Biochemist: An isoleucine on one of the target's helices meets two loops of our nanobody at once. The target is the CdiI immunity protein domain-containing protein from Roseimicrobium gellanilyticum.

Its sequence: MPRNMLTFRKDRWQGNGWPSIDIDPAEARYFPRLLAHLIATYGAAPTSVVETLDGYIADLTLLGTEVQVLLDTWTFSFAMPDESVRDRLLAELEQLPAEYFEDAASFSSDCFEAKFRRLAD

The starting nanobody, numbered sequentially along the chain: QVQLQESGGGLVQPGGSLRLSCAASGSTLSGAFMGWYRQAPGKQREPVAISISESDTVYAEPVKGRFTISRDNAQNKVYLQMNSLKPEDTAVYYCWLIDFELGLVSWGQGTQVTVSS

The predicted pose of the binder on its target:
Amino acid sequence: MPRNMLTFRKDRWQGNGWPSIDIDPAEARYFPRLLAHLIATYGAAPTSVVETLDGYIADLTLLGTEVQVLLDTWTFSFAMPDESVRDRLLAELEQLPAEYFEDAASFSSDCFEAKFRRLAD
Amino acid sequence: QVQLQESGGGLVQPGGSLRLSCAASGSTLSGAFMGWYRQAPGKQREPVAISISESDTVYAEPVKGRFTISRDNAQNKVYLQMNSLKPEDTAVYYCWLIDFELGLVSWGQGTQVTVSS
Repeated sequence: MPRNMLTFRKDRWQGNGWPSIDIDPAEARYFPRLLAHLIATYGAAPTSVVETLDGYIADLTLLGTEVQVLLDTWTFSFAMPDESVRDRLLAELEQLPAEYFEDAASFSSDCFEAKFRRLAD
Repeated sequence: QVQLQESGGGLVQPGGSLRLSCAASGSTLSGAFMGWYRQAPGKQREPVAISISESDTVYAEPVKGRFTISRDNAQNKVYLQMNSLKPEDTAVYYCWLIDFELGLVSWGQGTQVTVSS
């Protein structure tokens, strides 16, 4: 098993110039957990989810801005054009408990996790 | 195509209860996110309850302890039991899902809940 702590780093997507939050490790089991967190905490409204060869791309709106979430074998990142929203989200992610995205009480989802585990392994 | 149909909305007095139901077609619900959003007049649509799996749910803070989401994967339905209703719960309630296998996000048409004396 990888380490039980996610790390978050600010960056910028080269393709569209959007401010981003990059996430390590890039493991598929964290994709649905990040979506659930964004929905529950910020009222995110998902508009699409596209399964790709080795991951997912999700589009959503939150806090008045578009957000795109990307997961593939090597990359886990989400980005938005609004830099102040990116900075707020990063700061708040860094204040979450270290095991927040690993805690079974927060994200118990046995059947769902099997699908996303397949993508990671 | 995934289609969602809500039912069970209506007018209720404060402190009352309602049970919303959502029937899904075109999707097997195993492994899908399902849930309920609501939109009050003049406000943005907000999440109410999200069922990540049969055993895993997330609730918005204003409804914790009062609302319960459940799902019946065999019948392709999700429910929202709403107890101790307050005027602030007045909204159109939307059923919602993400089907990760089909790559689809779908919303229902909504059902009105009005809490008024």

Structural biologist: That is target I39, touched by binder I50 in CDR2 and W96 in CDR3. Every structure and outcome here is computed, with no experimental check.

Biochemist: Judge the A32T variant: does predicted binding drop?

Structural biologist: No, it climbs. In CDR1, alanine made no steady contact, whereas threonine grazes target F112. Binder I52 now meets that ring too, which may explain the gain. This becomes the incumbent.

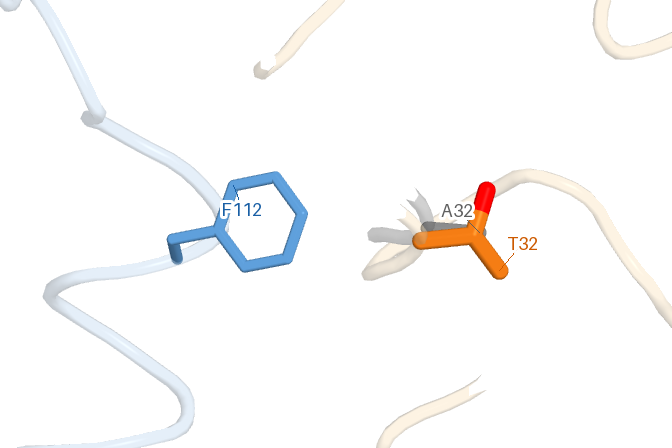
A32T beside target F112, with the old side chain gray, the new one orange and the target blue. Dashes in these pictures mark polar contacts in a single prediction; a bond that most other predictions lack is treated as absent in the text.

Biochemist: Is binding preserved with I50T/E101D?

Structural biologist: Essentially preserved, by prediction. The smaller threonine loosens CDR2's contact with target I39, while D101 in CDR3 forms a salt bridge with target K115. The effects may cancel, and the incumbent stays.

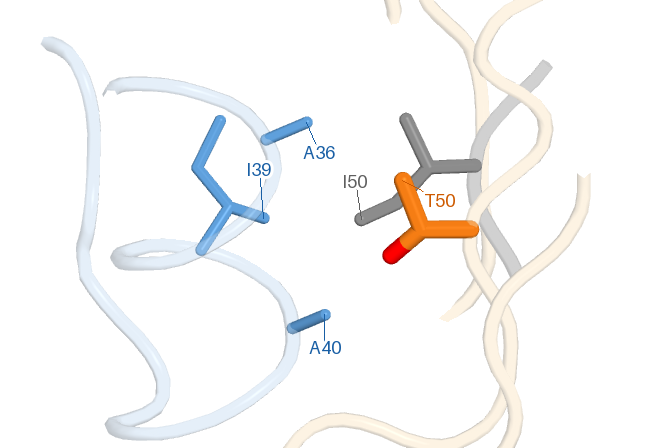
I50T near target A36, I39 and A40.

Biochemist: Categorise I52F: affinity-enhancing, reducing or neutral.

Structural biologist: Strongly enhancing, as modelled. Isoleucine touched target A36, F107 and F112; phenylalanine lies against A36, I39 and A40. Small alanines probably leave room for a broad ring on that helix. Binder L104 also gains a backbone hydrogen bond to target V49. We keep F52.

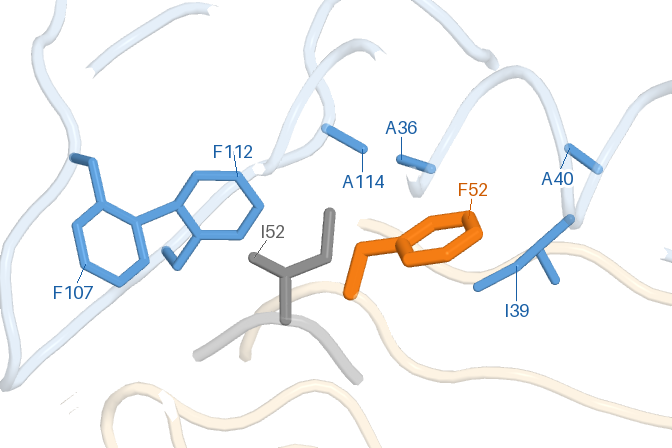
I52F with target A36, I39, A40, F107 and F112.

Biochemist: How would binding shift with L104V?

Structural biologist: It would probably not shift. This CDR3 position loses its backbone bond and only brushes target V49, so that bond appears dispensable. The incumbent stands.

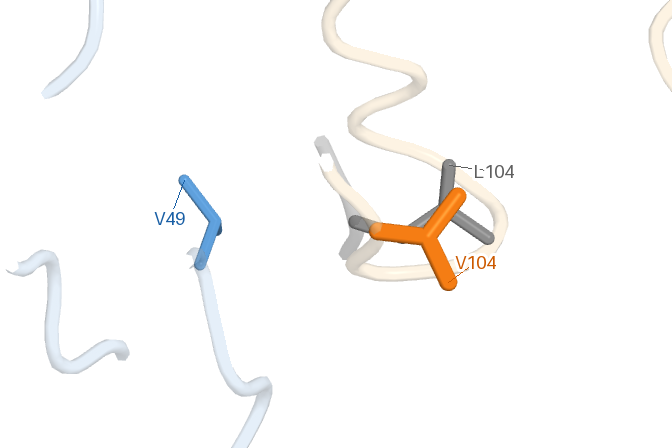
L104V beside target V49.

Biochemist: Does F52I/G103A gain or lose affinity?

Structural biologist: It loses predicted affinity. Isoleucine gives up target I39 and A40, alanine in CDR3 barely reaches the target's strand, and the pose moves. Losing the ring is the likely cause, given I52F.

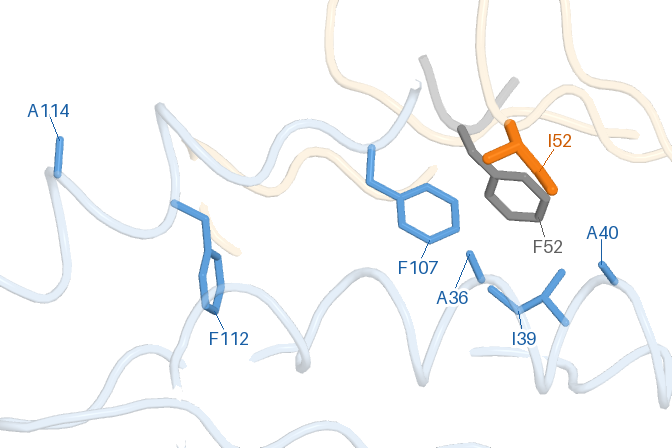
F52I with target A36, I39, A40 and F107.

Biochemist: Judge F33L: does binding drop?

Structural biologist: Yes, steeply, in the prediction. This CDR1 ring covered target P32, A36 and F112, and leucine retains only F112. The pose moves and binder F52 leaves target I39, suggesting that one ring helps seat the other.

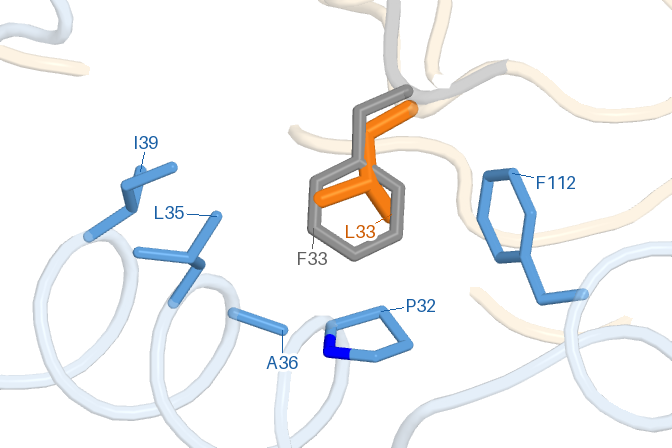
F33L among target P32, A36, I39 and F112.

Biochemist: Does binding survive F52R/V105D?

Structural biologist: No, predicted binding is greatly reduced, with no reliable pose. Binder F52 covered the helix, and V105 in CDR3 lay along target P46 through V49. Both swaps put charge on largely nonpolar surfaces, so either could be responsible.

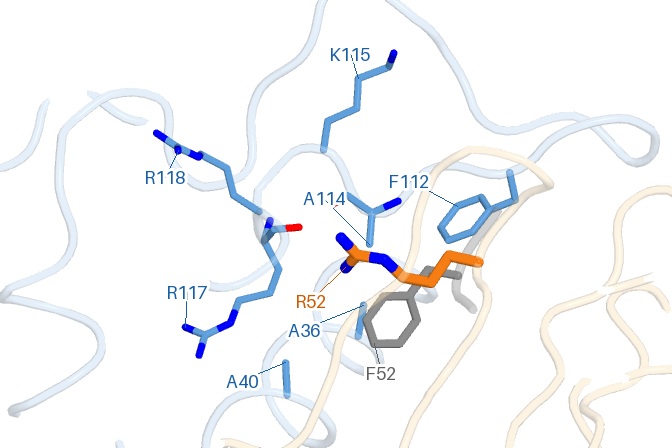
F52R, laid onto the earlier pose, near target A36, A40 and F112.

Biochemist: How would you categorise F52V/G103S?

Structural biologist: Strongly affinity-reducing, as computed. Valine reaches only target A36, and serine just skims target V49 and E51. The pose changes, breaking backbone bonds to target V49 and P46. Valine is probably too short, though serine may contribute.

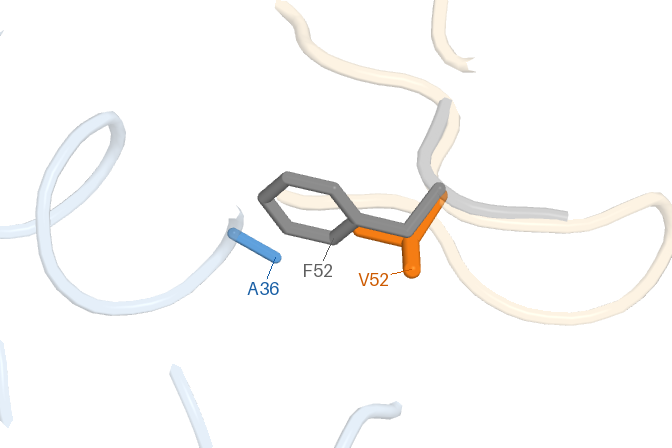
F52V beside target A36, with the old binder laid onto the new pose.

Biochemist: What would T57M do to binding?

Structural biologist: It would likely weaken. Neither side chain at this CDR2 position touches the target steadily, so the contacts offer no explanation.

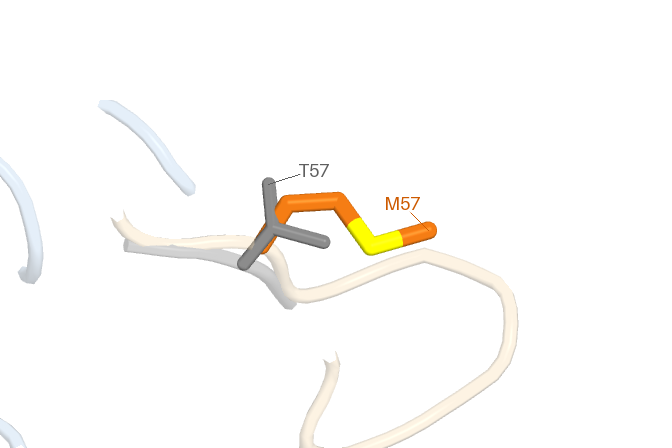
T57M, with the old binder laid onto the new pose and no target residue close enough to draw.

Biochemist: Tell me whether S53R gains or loses affinity.

Structural biologist: It is predicted to lose heavily, and no pose is dependable. This CDR2 serine had no steady contact in the incumbent. Arginine's length or charge may suit the nearby target loop poorly.

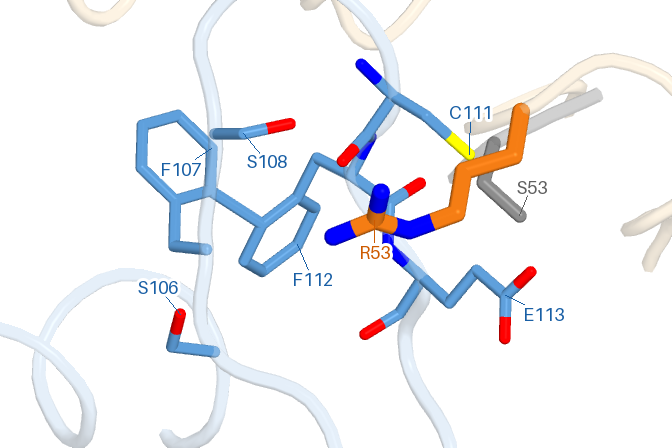
S53R, laid onto the earlier pose, near target S106, F107, S108 and F112.

Biochemist: Judge G31N/G103P: does binding drop?

Structural biologist: No, modelled binding climbs. Asparagine in CDR1 grazes target C111, as glycine did. Proline turns glancing contacts into packing against target V49, V50, E51 and Y56, and may stiffen CDR3. It looks the likelier contributor, but the swaps came together. Both join the incumbent.

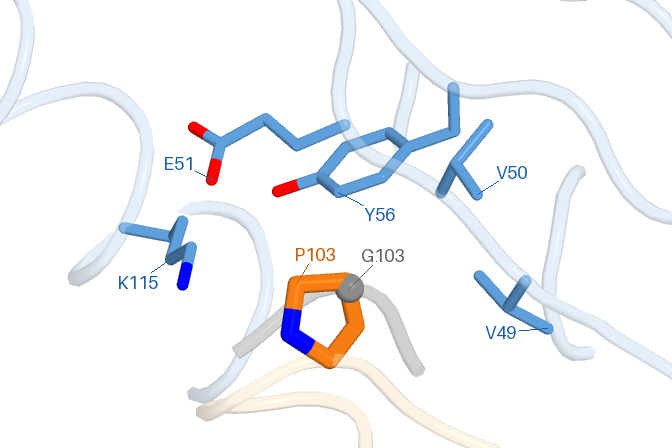
G103P with target V49, V50, E51 and Y56.

Biochemist: Is binding preserved with D56L/V105I?

Structural biologist: No, it is expected to fall sharply, and the pose becomes uncertain. Binder D56 in CDR2 had no steady contact, while V105 lay against target P46 through V49. Isoleucine might crowd that strand, but I cannot separate the swaps.

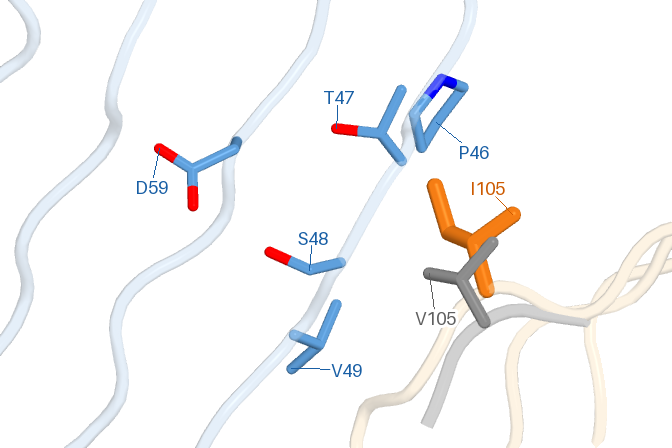
V105I, laid onto the earlier pose, along target P46, T47, S48 and V49.

Biochemist: Categorise V58Y/L104V.

Structural biologist: Affinity-enhancing, by prediction. Tyrosine in CDR2 rests on target A40, as valine did, and position 104 still brushes target V49. Binder W96 gains a hydrogen bond to target P46's backbone. L104V was neutral earlier, which points tentatively to tyrosine's broader surface. Both are carried forward.

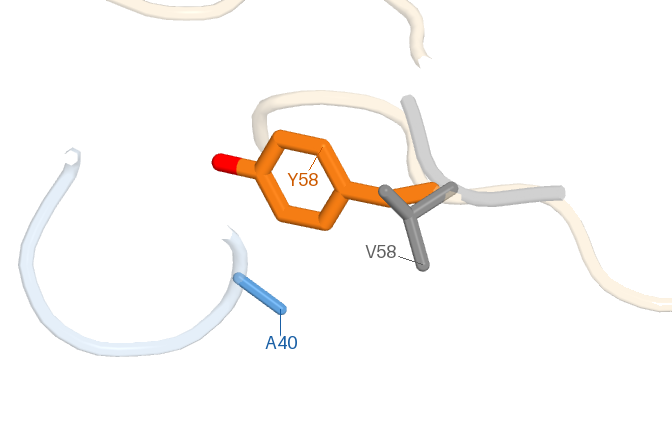
V58Y beside target A40.

Biochemist: How would binding shift with F33L in this incumbent?

Structural biologist: It would likely weaken a great deal. Phenylalanine sat against target P32, A36 and F107, whereas leucine makes only glancing contacts. Binder F52 again loses target I39, and A40 too, supporting the idea that the rings cooperate.

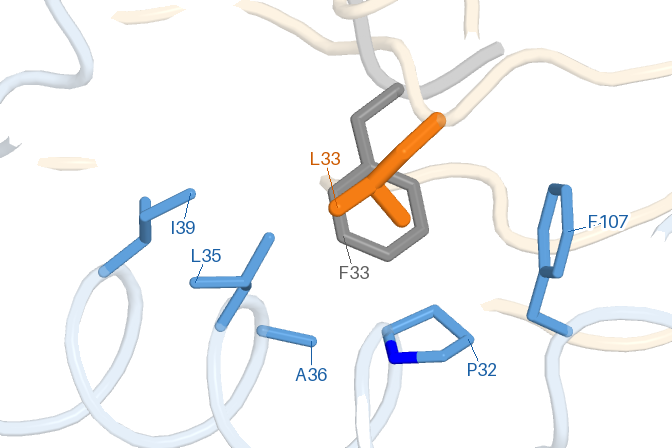
F33L among target P32, A36, I39 and F107.

Biochemist: Does S53L gain or lose affinity?

Structural biologist: Neither; predicted affinity is about unchanged. Serine skimmed target S106, and leucine leans on target S108 without evident benefit. Some bulk fits here, so arginine's problem may have been charge or reach. The incumbent keeps serine.

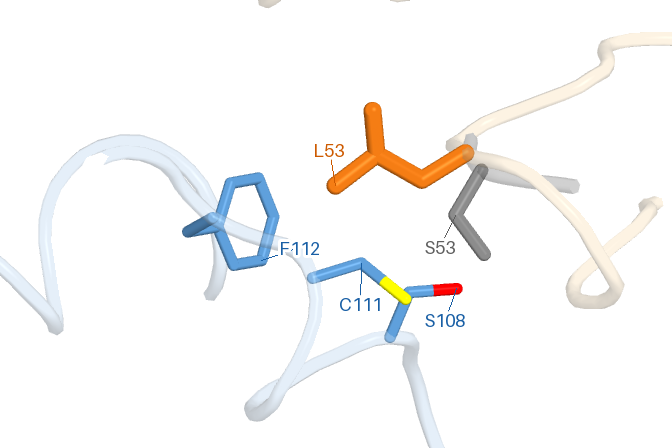
S53L near target S108, C111 and F112, with the old binder laid onto the new pose.

Biochemist: Judge Y58V/P103G: does binding drop?

Structural biologist: Yes, markedly, as computed. Valine still meets target A40, but glycine gives up proline's packing on target V49, E51 and Y56. Binder W96 also loses its bond to target P46. The two reversions seem to matter, though their shares are unknown.

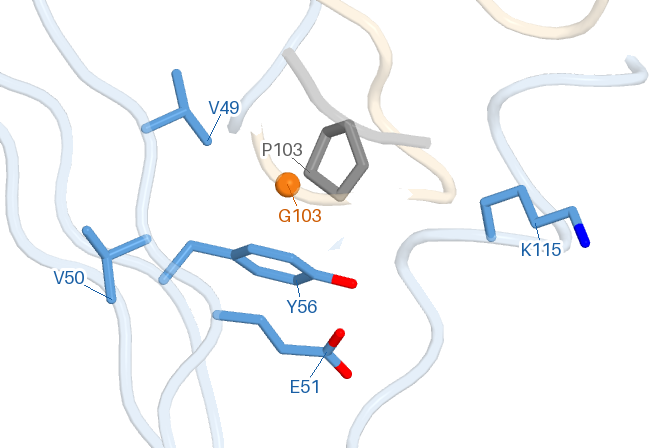
P103G with target V49, V50, E51 and Y56.

Biochemist: Is binding preserved with I98E?

Structural biologist: No, the prediction is far weaker, without a settled pose. This CDR3 isoleucine lay against target V49. Burying a carboxylate on that nonpolar patch would probably be costly.

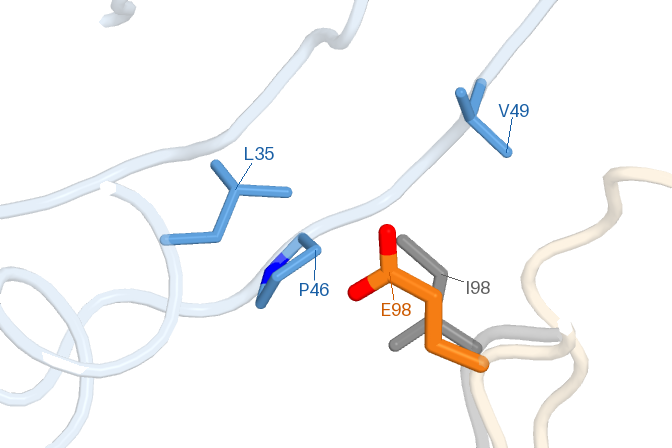
I98E, laid onto the earlier pose, near target L35, P46 and V49.

Biochemist: Categorise F100Q/L102P.

Structural biologist: Strongly affinity-reducing in the prediction, with no trustworthy pose. Binder F100 nestled among target F31, P32, L35 and F112, which polar glutamine should suit poorly. Binder L102 had no steady contact, but proline could distort CDR3, so the cause is unresolved.

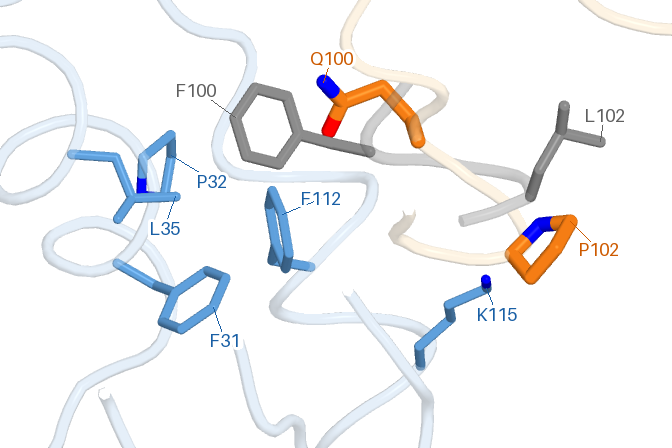
F100Q/L102P, laid onto the earlier pose, near target F31, P32, L35 and F112.

Biochemist: Which design comes out best?

Structural biologist: The one carrying G31N/A32T/I52F/V58Y/G103P/L104V, with a confidently modelled interface and far stronger predicted binding than the start.

Its sequence: QVQLQESGGGLVQPGGSLRLSCAASGSTLSNTFMGWYRQAPGKQREPVAISFSESDTYYAEPVKGRFTISRDNAQNKVYLQMNSLKPEDTAVYYCWLIDFELPVVSWGQGTQVTVSS

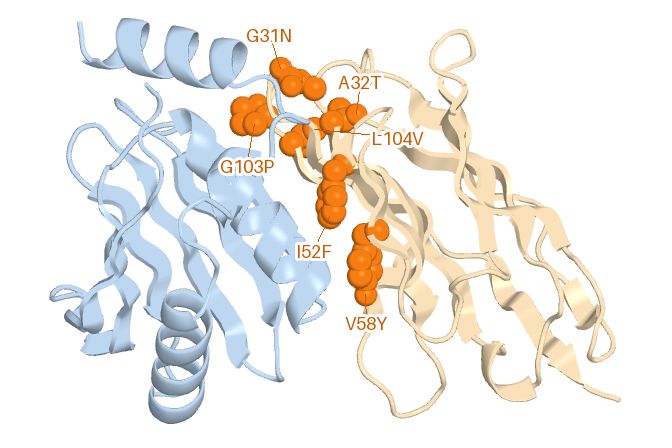
The final complex, with the target pale blue, the binder pale orange and side chains that differ from the start as orange spheres.

Biochemist: So what does this target want?

Structural biologist: The predictions favor aromatic rings along its nonpolar helix: binder F33 over target P32 and A36, F52 over A36, I39 and A40, and probably Y58 at A40. Binder F100 fills the patch around target F31, L35 and F112.

Along the target's strand, they favor nonpolar side chains, with binder I98 at target V49 and probably P103 and V105 alongside. Binder Y37, W96 and W107 add hydrogen bonds to the target's backbone at A44 and P46, though none was varied.

They argue against smaller aliphatic side chains at binder positions 33 and 52, charge on the nonpolar contacts, arginine at 53 and methionine at 57. Variants that changed binder V105 or F100 also fared badly, though always with a second swap.